The target is a bacterial Trm112 family protein.

Target sequence: MDKRLLDILCCPLTKAPLRTLSEPELAALNHTITAGEVHTHAGARVGQPIAAALITRDGHTIYRLDDDIPVMLADESIATAQLTDFPRP

Starting minibinder sequence: SLYKKVIKRLDEMYEEKLKEFSGSFKKFKKKLKEKASDEDDISVDELIEIAGNDEAFLYFLLSLDANVLSEKDKKKVIKKLKEVRREERKRKQ

The predicted pose of the binder on its target:
Amino acid sequence: MDKRLLDILCCPLTKAPLRTLSEPELAALNHTITAGEVHTHAGARVGQPIAAALITRDGHTIYRLDDDIPVMLADESIATAQLTDFPRP
Amino acid sequence: SLYKKVIKRLDEMYEEKLKEFSGSFKKFKKKLKEKASDEDDISVDELIEIAGNDEAFLYFLLSLDANVLSEKDKKKVIKKLKEVRREERKRKQ
């Protein structure tokens, strides 16, 4: 992700600034996904591991990247509170 | 109106992001004012058309509050961005 373009984005729910999800954070997210325990904001189960994502700088909300395209949709966002052993800053 | 909300957000980002994207935002603001006004609003489809292949403006549209662009409207922006990236890949082959 071009970091200059990333600076344009903000959380559609809270206006919080975003950063790229780290590799340890992505691993924790995908571990919980493979356990079948992750749901989007709208309640849909996340059935496939995520290759890359953004996270709000407060650490609360994840937005996936589809082919490096930010899916800035509140309905498809993932709250980090659901995640097992998610790293906290 | 959508026009007013977009203009307001552009002016806010101009102060925050002026140096890095000033050319894109100025060009977009000019095009927006040519197509719309306080009395003649603009559609989401027209906003996407004005953005064209400018990824900075497409990202700007994604940054808008849900009160400005709905989830359905943002899906259109995402579809356009996928198209722009697909065309870029074709040009580089």
């Amino acid at each position: 992700m071009d970091k200059r373009l990333l600076d344009i984005l903000c959380c559609p729910l809270t206006k919080a600034p975003l950063r790229t999800l780290s590799e340890p954070e992505l691993a924790a997210l995908n571990h919980t996904i493979t356990a079948g325990e992750v749901h989007t904001h709208a309640g849909a189960r996340v059935g496939q591991p995520i290759a890359a994502a953004l996270i709000t700088r407060d650490g609360h909300t994840i937005y996936r990247l589809d082919d490096d395209i930010p899916v800035m949709l509140a309905d498809e966002s993932i709250a980090t509170a659901q995640l097992t052993d998610f790293p906290r800053p | 109106s959508l026009y007013k909300k977009v203009i307001k957000r552009l002016d806010e980002m101009y102060e925050e992001k002026l140096k890095e994207f000033s050319g894109s935002f100025k060009k977009f603001k000019k095009k927006l004012k040519e197509k719309a006004s306080d009395e003649d609003d603009i559609s989401v489809d027209e906003l996407i058309e004005i953005a064209g292949n400018d990824e900075a403006f497409l990202y700007f549209l994604l940054s808008l509050d849900a009160n400005v662009l709905s989830e359905k409207d943002k899906k259109k922006v995402i579809k356009k961005l996928k198209e722009v990236r697909r065309e870029e890949r074709k040009r580089k082959q």

All structures and outcomes described here are computed rather than measured, and real binding may differ.

## Design 1: K17S

K17, in the binder's first helix, has no steady contact with the target. Grafting K17S onto the starting sequence is predicted to leave its grip about the same. Serine makes no lasting contact either, which probably explains the tolerance. The starting sequence remains the working design, the best so far and the basis for the next substitution.

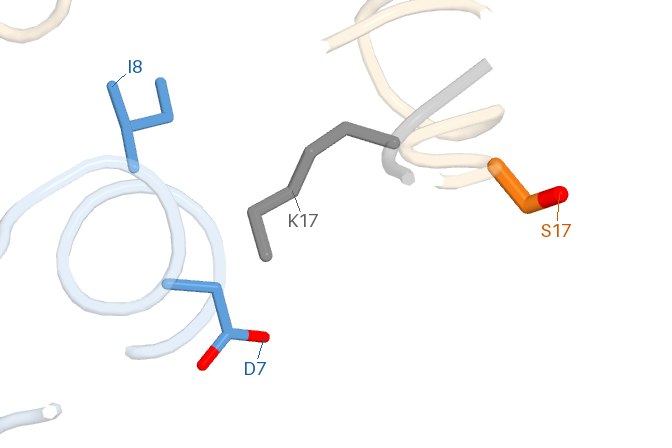
K17S near target D7 and I8, with the old side chain in gray, the new one in orange and target residues in blue. In every panel, a dashed line is a polar contact in that particular model; some don't hold up in repeat predictions, and the text doesn't count them.

## Design 2: F21D

The binder's loop residue F21 rests against target R4, L5 and I8. Under F21D, the interface is expected to become neither stronger nor weaker. Aspartate gives up these contacts, and binder E20 stops packing against target R4. The contacts do not explain why this costs so little. The working design keeps F21.

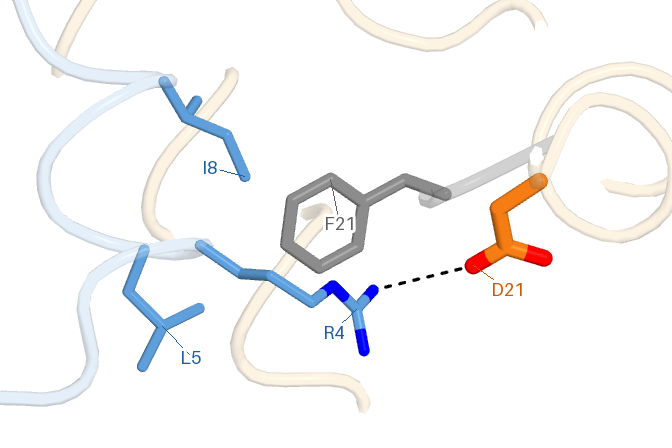
F21D beside target R4, L5 and I8.

## Design 3: Y59V + K82I

Binder Y59, in helix 4, lies against a nonpolar patch formed by target M1, L5, I8, L9 and P70. Binder K82, in helix 5, forms a salt bridge with target D66 and touches I69. The prediction classes Y59V + K82I as affinity-reducing.

Valine retains target L5, I8 and L9 but no longer reaches M1 or P70, while isoleucine keeps target I69 but cannot form the salt bridge. Either the smaller packing surface or the missing charge pair could be responsible. Neither substitution is kept.

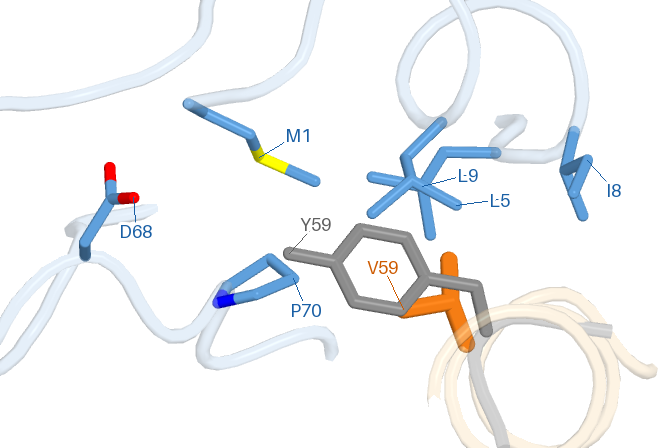
Y59V among target M1, L5, I8, L9 and P70.

## Design 4: F57A + K82R

Binder F57, in helix 4, makes no steady target contact, whereas K82 meets target D66 and I69. With F57A + K82R in place, the binder is predicted to bind more tightly.

A57 also stays out of the interface. R82 preserves the salt bridge to target D66 without the I69 contact, and binder S63 loses its contact with target L9. Arginine's broad guanidinium group may pair better with the carboxylate, or alanine may suit the helix, but the contacts show no clear cause and neither change is tested alone. Both enter the working design.

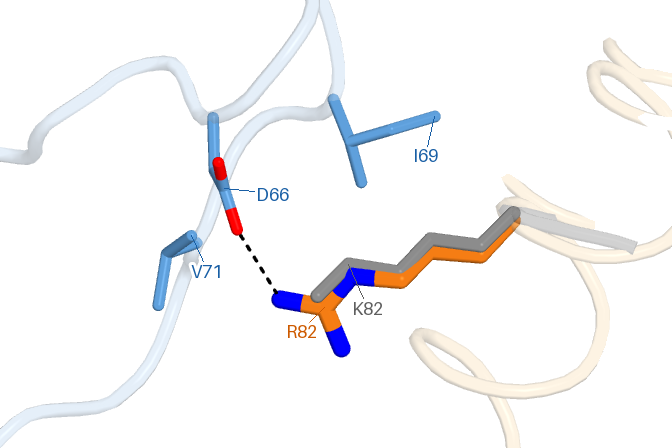
K82R with target D66, I69 and V71.

## Design 5: D65Y

D65, in a binder loop, forms a salt bridge with target K15. Grafting D65Y onto the working design leaves its predicted grip essentially unchanged. Tyrosine lies against target C10 and K15. Elsewhere, binder A66 gains a backbone hydrogen bond with target P12, and binder K74 and R82 pick up target L73 and I69, respectively. These gains may only offset the lost salt bridge, and D65Y is not carried forward.

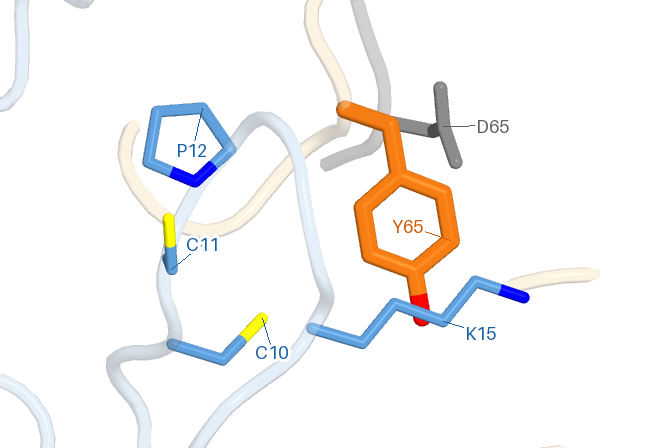
D65Y beside target C10, C11, P12 and K15.

## Design 6: E55S

Binder E55, in helix 4, only grazes target L5. Under E55S, the modelled interface is about as strong as before. Serine is just as marginal a neighbor, suggesting that neither glutamate's length nor its charge matters much here. The working design is unchanged.

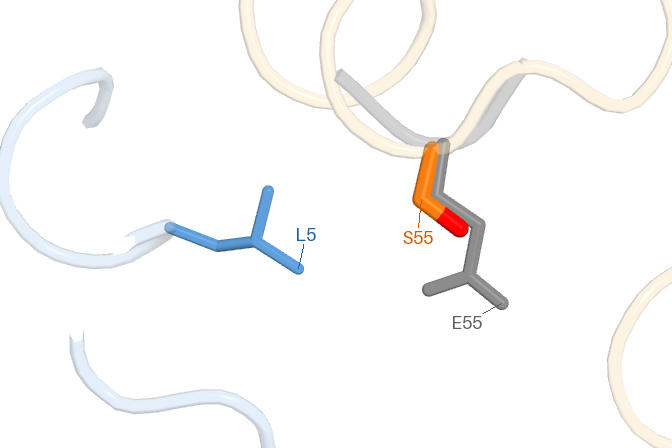
E55S near target L5.

## Design 7: A66E

The binder's loop residue A66 makes only glancing contact with target P12. A66E is classed as neutral for predicted affinity. Glutamate brushes target P12 and A74 but settles against neither, so its extra atoms probably remain largely in solvent. Alanine stays.

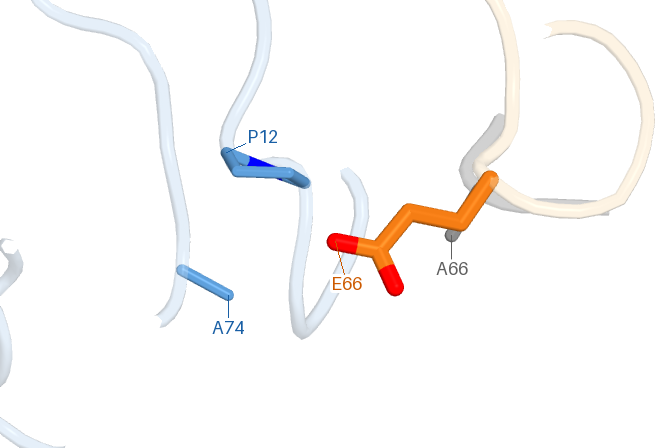
A66E with target P12 and A74.

## Design 8: L18W + Y59W

Binder L18, in helix 1, touches target D7 and I8, while Y59 covers the target's nonpolar patch. Once L18W + Y59W is introduced, the binder is expected to hold the target more loosely.

W18 keeps leucine's partners, but W59 loses target I8. Binder F21 and F25 also part from I8, and binder L62 from target M72, although binder R82 regains target I69. The bulky indole rings may keep neighboring side chains from seating properly, so a larger hydrophobic residue need not bury more surface. The effect cannot be assigned to either tryptophan, and both are set aside.

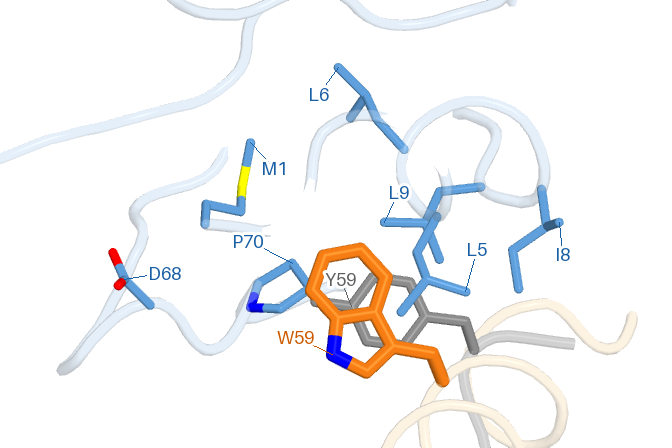
Y59W among target M1, L5, I8, L9 and P70.

## Design 9: R89D

Binder R89, late in helix 5, forms a salt bridge with target D67. Adding R89D to the working design makes no appreciable difference to its computed grip. Aspartate has no steady target partner, while binder A66 gains the backbone hydrogen bond to target P12 and binder R82 contacts target I69. These gains may compensate, or the original bridge may be worth little, as is common for charge pairs exposed to water. R89 is retained.

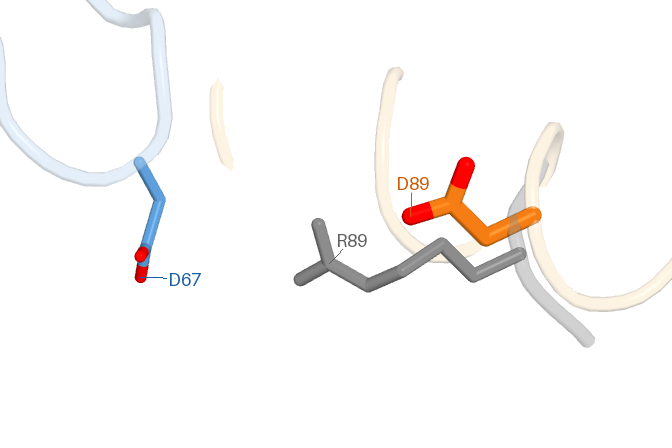
R89D near target D67.

## Design 10: F60Y

Binder F60, in helix 4, sits just within reach of target I8. Under F60Y, the predicted strength of the interface holds steady. Tyrosine likewise only skims I8, and binder R82 again picks up target I69. The added hydroxyl appears to find no useful partner, and the working design keeps phenylalanine.

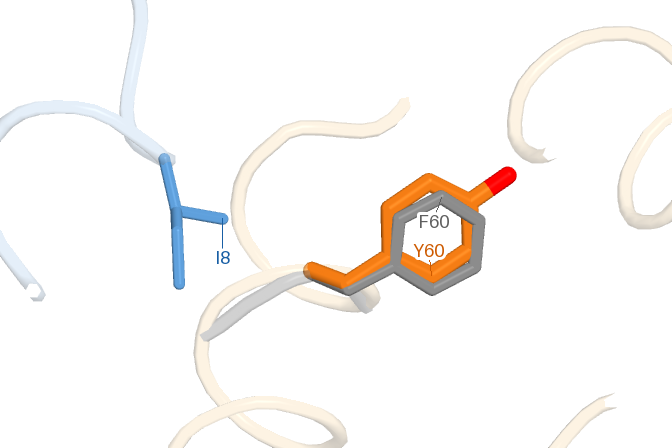
F60Y near target I8.

## Design 11: D65M

Binder D65 still pairs with target K15 in the working design. The prediction classes D65M as affinity-enhancing.

Methionine gives up the salt bridge and lies along the target loop at P12, L13, T14 and K15, while binder A66 forms its backbone hydrogen bond with P12. That bond also appears with the neutral D65Y and R89D, so it is unlikely to explain the gain alone. More plausibly, the flexible methionine follows the loop in a way that tyrosine's rigid ring cannot. D65M joins the working design.

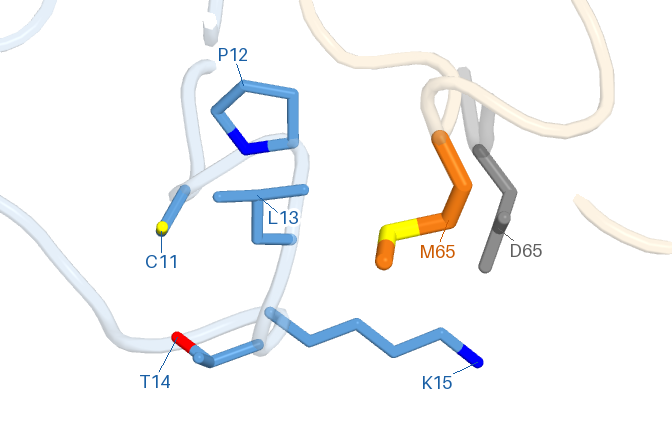
D65M beside target P12, L13, T14 and K15.

## Design 12: Y59I + K75V

Binder Y59 spans target M1, L5, I8, L9 and P70, and binder K75, in helix 5, leans on target L73. With Y59I + K75V in place, the binder is predicted to bind far more loosely.

Isoleucine loses target M1 and L5, and valine scarcely reaches L73. Binder M65 loses target L13 and T14, and the backbone hydrogen bond from binder A66 disappears. New packing of binder E55, A66 and K74 against target L5, P12 and L73, respectively, does not make up the difference. Both replacements are shorter and β-branched, which may disturb how the helices sit, though their separate effects are unknown. The pair is dropped.

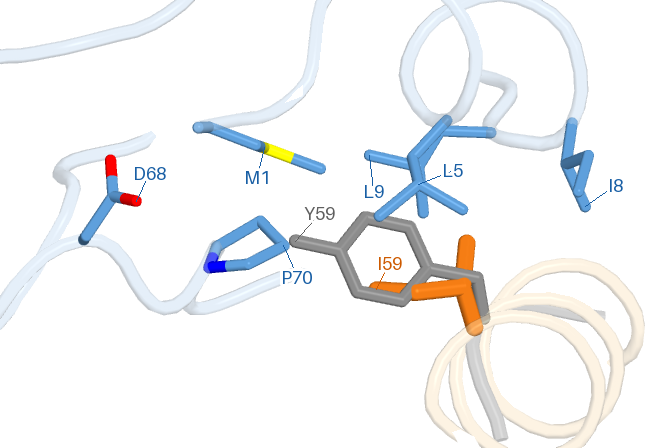
Y59I among target M1, L5, I8, L9 and P70.

## Design 13: E55K

Binder E55 lies at the fringe of the interface, lightly touching target L5. Grafting E55K onto the working design is expected to leave its grip much as it is. Lysine makes fuller contact with L5. Meanwhile, binder R85 gains a salt bridge to target D67 but loses its hydrogen bond to the target D68 backbone and its contact with I69. Together with E55S, this suggests that charge at position 55 matters little. E55 stays.

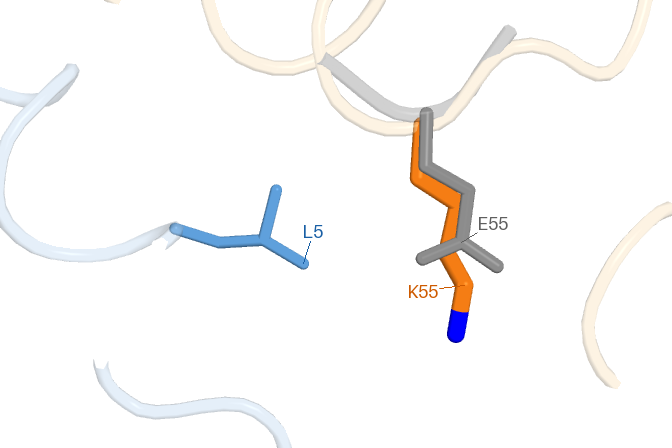
E55K near target L5.

## Design 14: E71N

Binder E71, in helix 5, contacts target L73, A74 and D75 and hydrogen bonds to the backbone of the latter two. Its carboxylate lies close to that of D75. Under E71N, the interface is predicted to become stronger.

Asparagine still touches target L73 and D75 and keeps the bond to the A74 backbone, and it now hydrogen bonds to the D75 side chain. The likely benefit is that a neutral amide removes the repulsion between like charges while offering the aspartate a donor. E71N is carried forward.

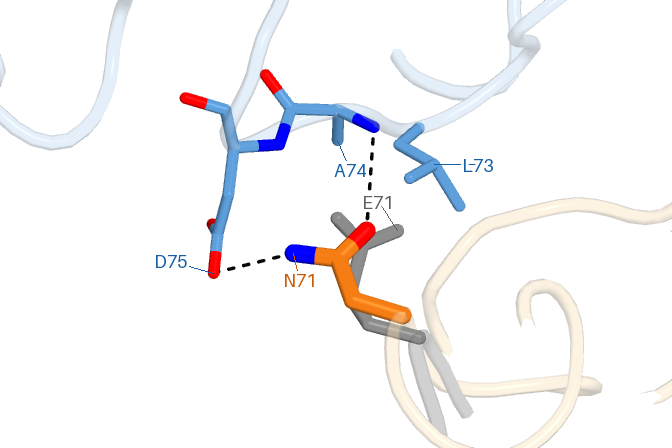
E71N with target L73, A74 and D75.

## Design 15: S63D

In the working design, binder S63 in helix 4 fits against target I8 and L9. S63D is classed as strongly reducing predicted affinity.

Aspartate retains only target L9. Binder L18, Y59 and L62 also lose target I8, M1 and M72, respectively. Stripping water from a carboxylate is costly when its neighbors are nonpolar, and the interface probably shifts to accommodate the charge. Serine is kept.

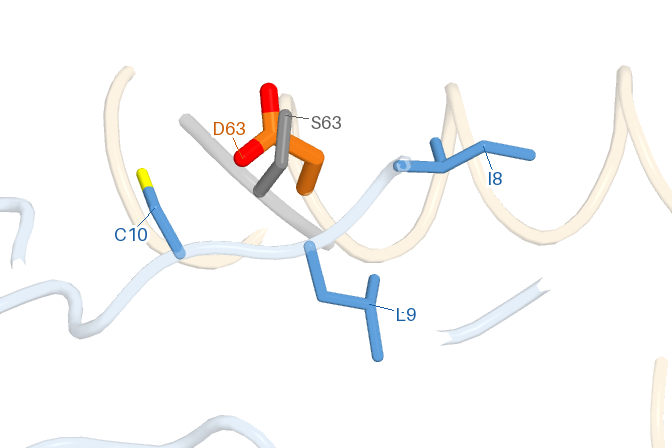
S63D beside target I8, L9 and C10.

## Design 16: Y59F + L81H

Binder Y59 occupies the target's nonpolar patch, and binder L81, in helix 5, rests on target I69. Once Y59F + L81H is made, the modelled binding is far looser.

Both new residues keep their predecessors' partners, yet binder L62 loses target M72, binder M65 loses target T14, and the backbone bond between binder A66 and target P12 breaks. Binder E55 gains contact with target L5. Polar histidine may be a poor match for I69, or the tyrosine hydroxyl may matter in a way the contacts do not reveal. The paired change cannot distinguish these explanations, and neither substitution is kept.

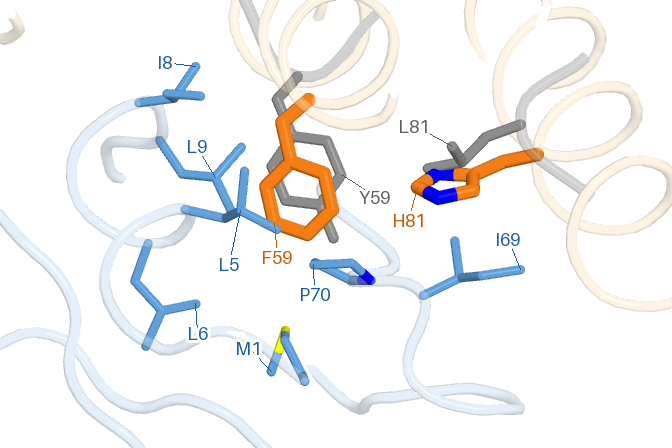
Y59F + L81H with target M1, L5, I8, L9, I69 and P70.

## The resulting binder

The best design of the series carries F57A + D65M + E71N + K82R and is predicted to bind far better than the starting sequence.

Final sequence: SLYKKVIKRLDEMYEEKLKEFSGSFKKFKKKLKEKASDEDDISVDELIEIAGNDEAALYFLLSLMANVLSNKDKKKVIKKLREVRREERKRKQ

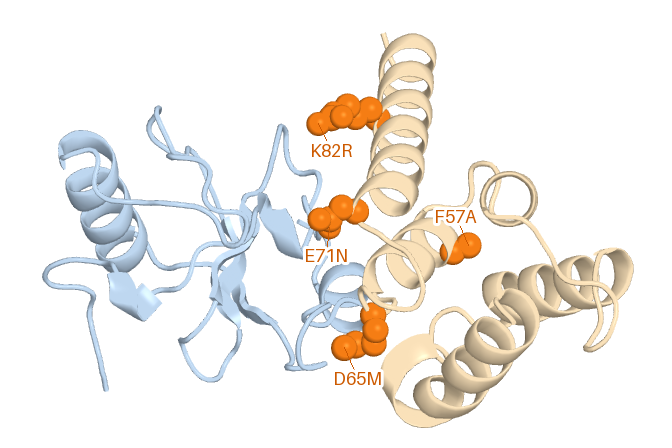
The whole final complex, with the target in pale blue, the binder in pale orange and side chains that differ from the start as orange spheres.

The predictions favor a binder that covers the target's nonpolar patch at M1, L5, I8, L9 and P70 with tyrosine at position 59 and keeps a small, uncharged residue at 63. Binder M13, L18 and F21 add contacts with target I8, although F21 can be replaced, and binder L62 meets target M72. At binder position 65, flexible, nonpolar methionine is favored over aspartate or tyrosine against the target loop from P12 to K15.

Along binder helix 5, the predictions favor a neutral hydrogen-bonding amide at 71, beside target D75. The favored design also keeps K75, I78 and L81 against the hydrophobic strip of target L73, V71 and I69, and presents R82 and R85 to target D66 and D68. The support for arginine at 82 comes only jointly with F57A. Binder positions 17, 55, 60, 66 and 89 tolerate the substitutions tried without benefiting from them.

The changes to avoid, as far as these predictions go, are a negative charge at binder position 63 or 71 and the paired substitutions that remove Y59. Every such pair weakens predicted binding, although each also alters position 18, 75, 81 or 82, so tyrosine's own contribution remains an inference.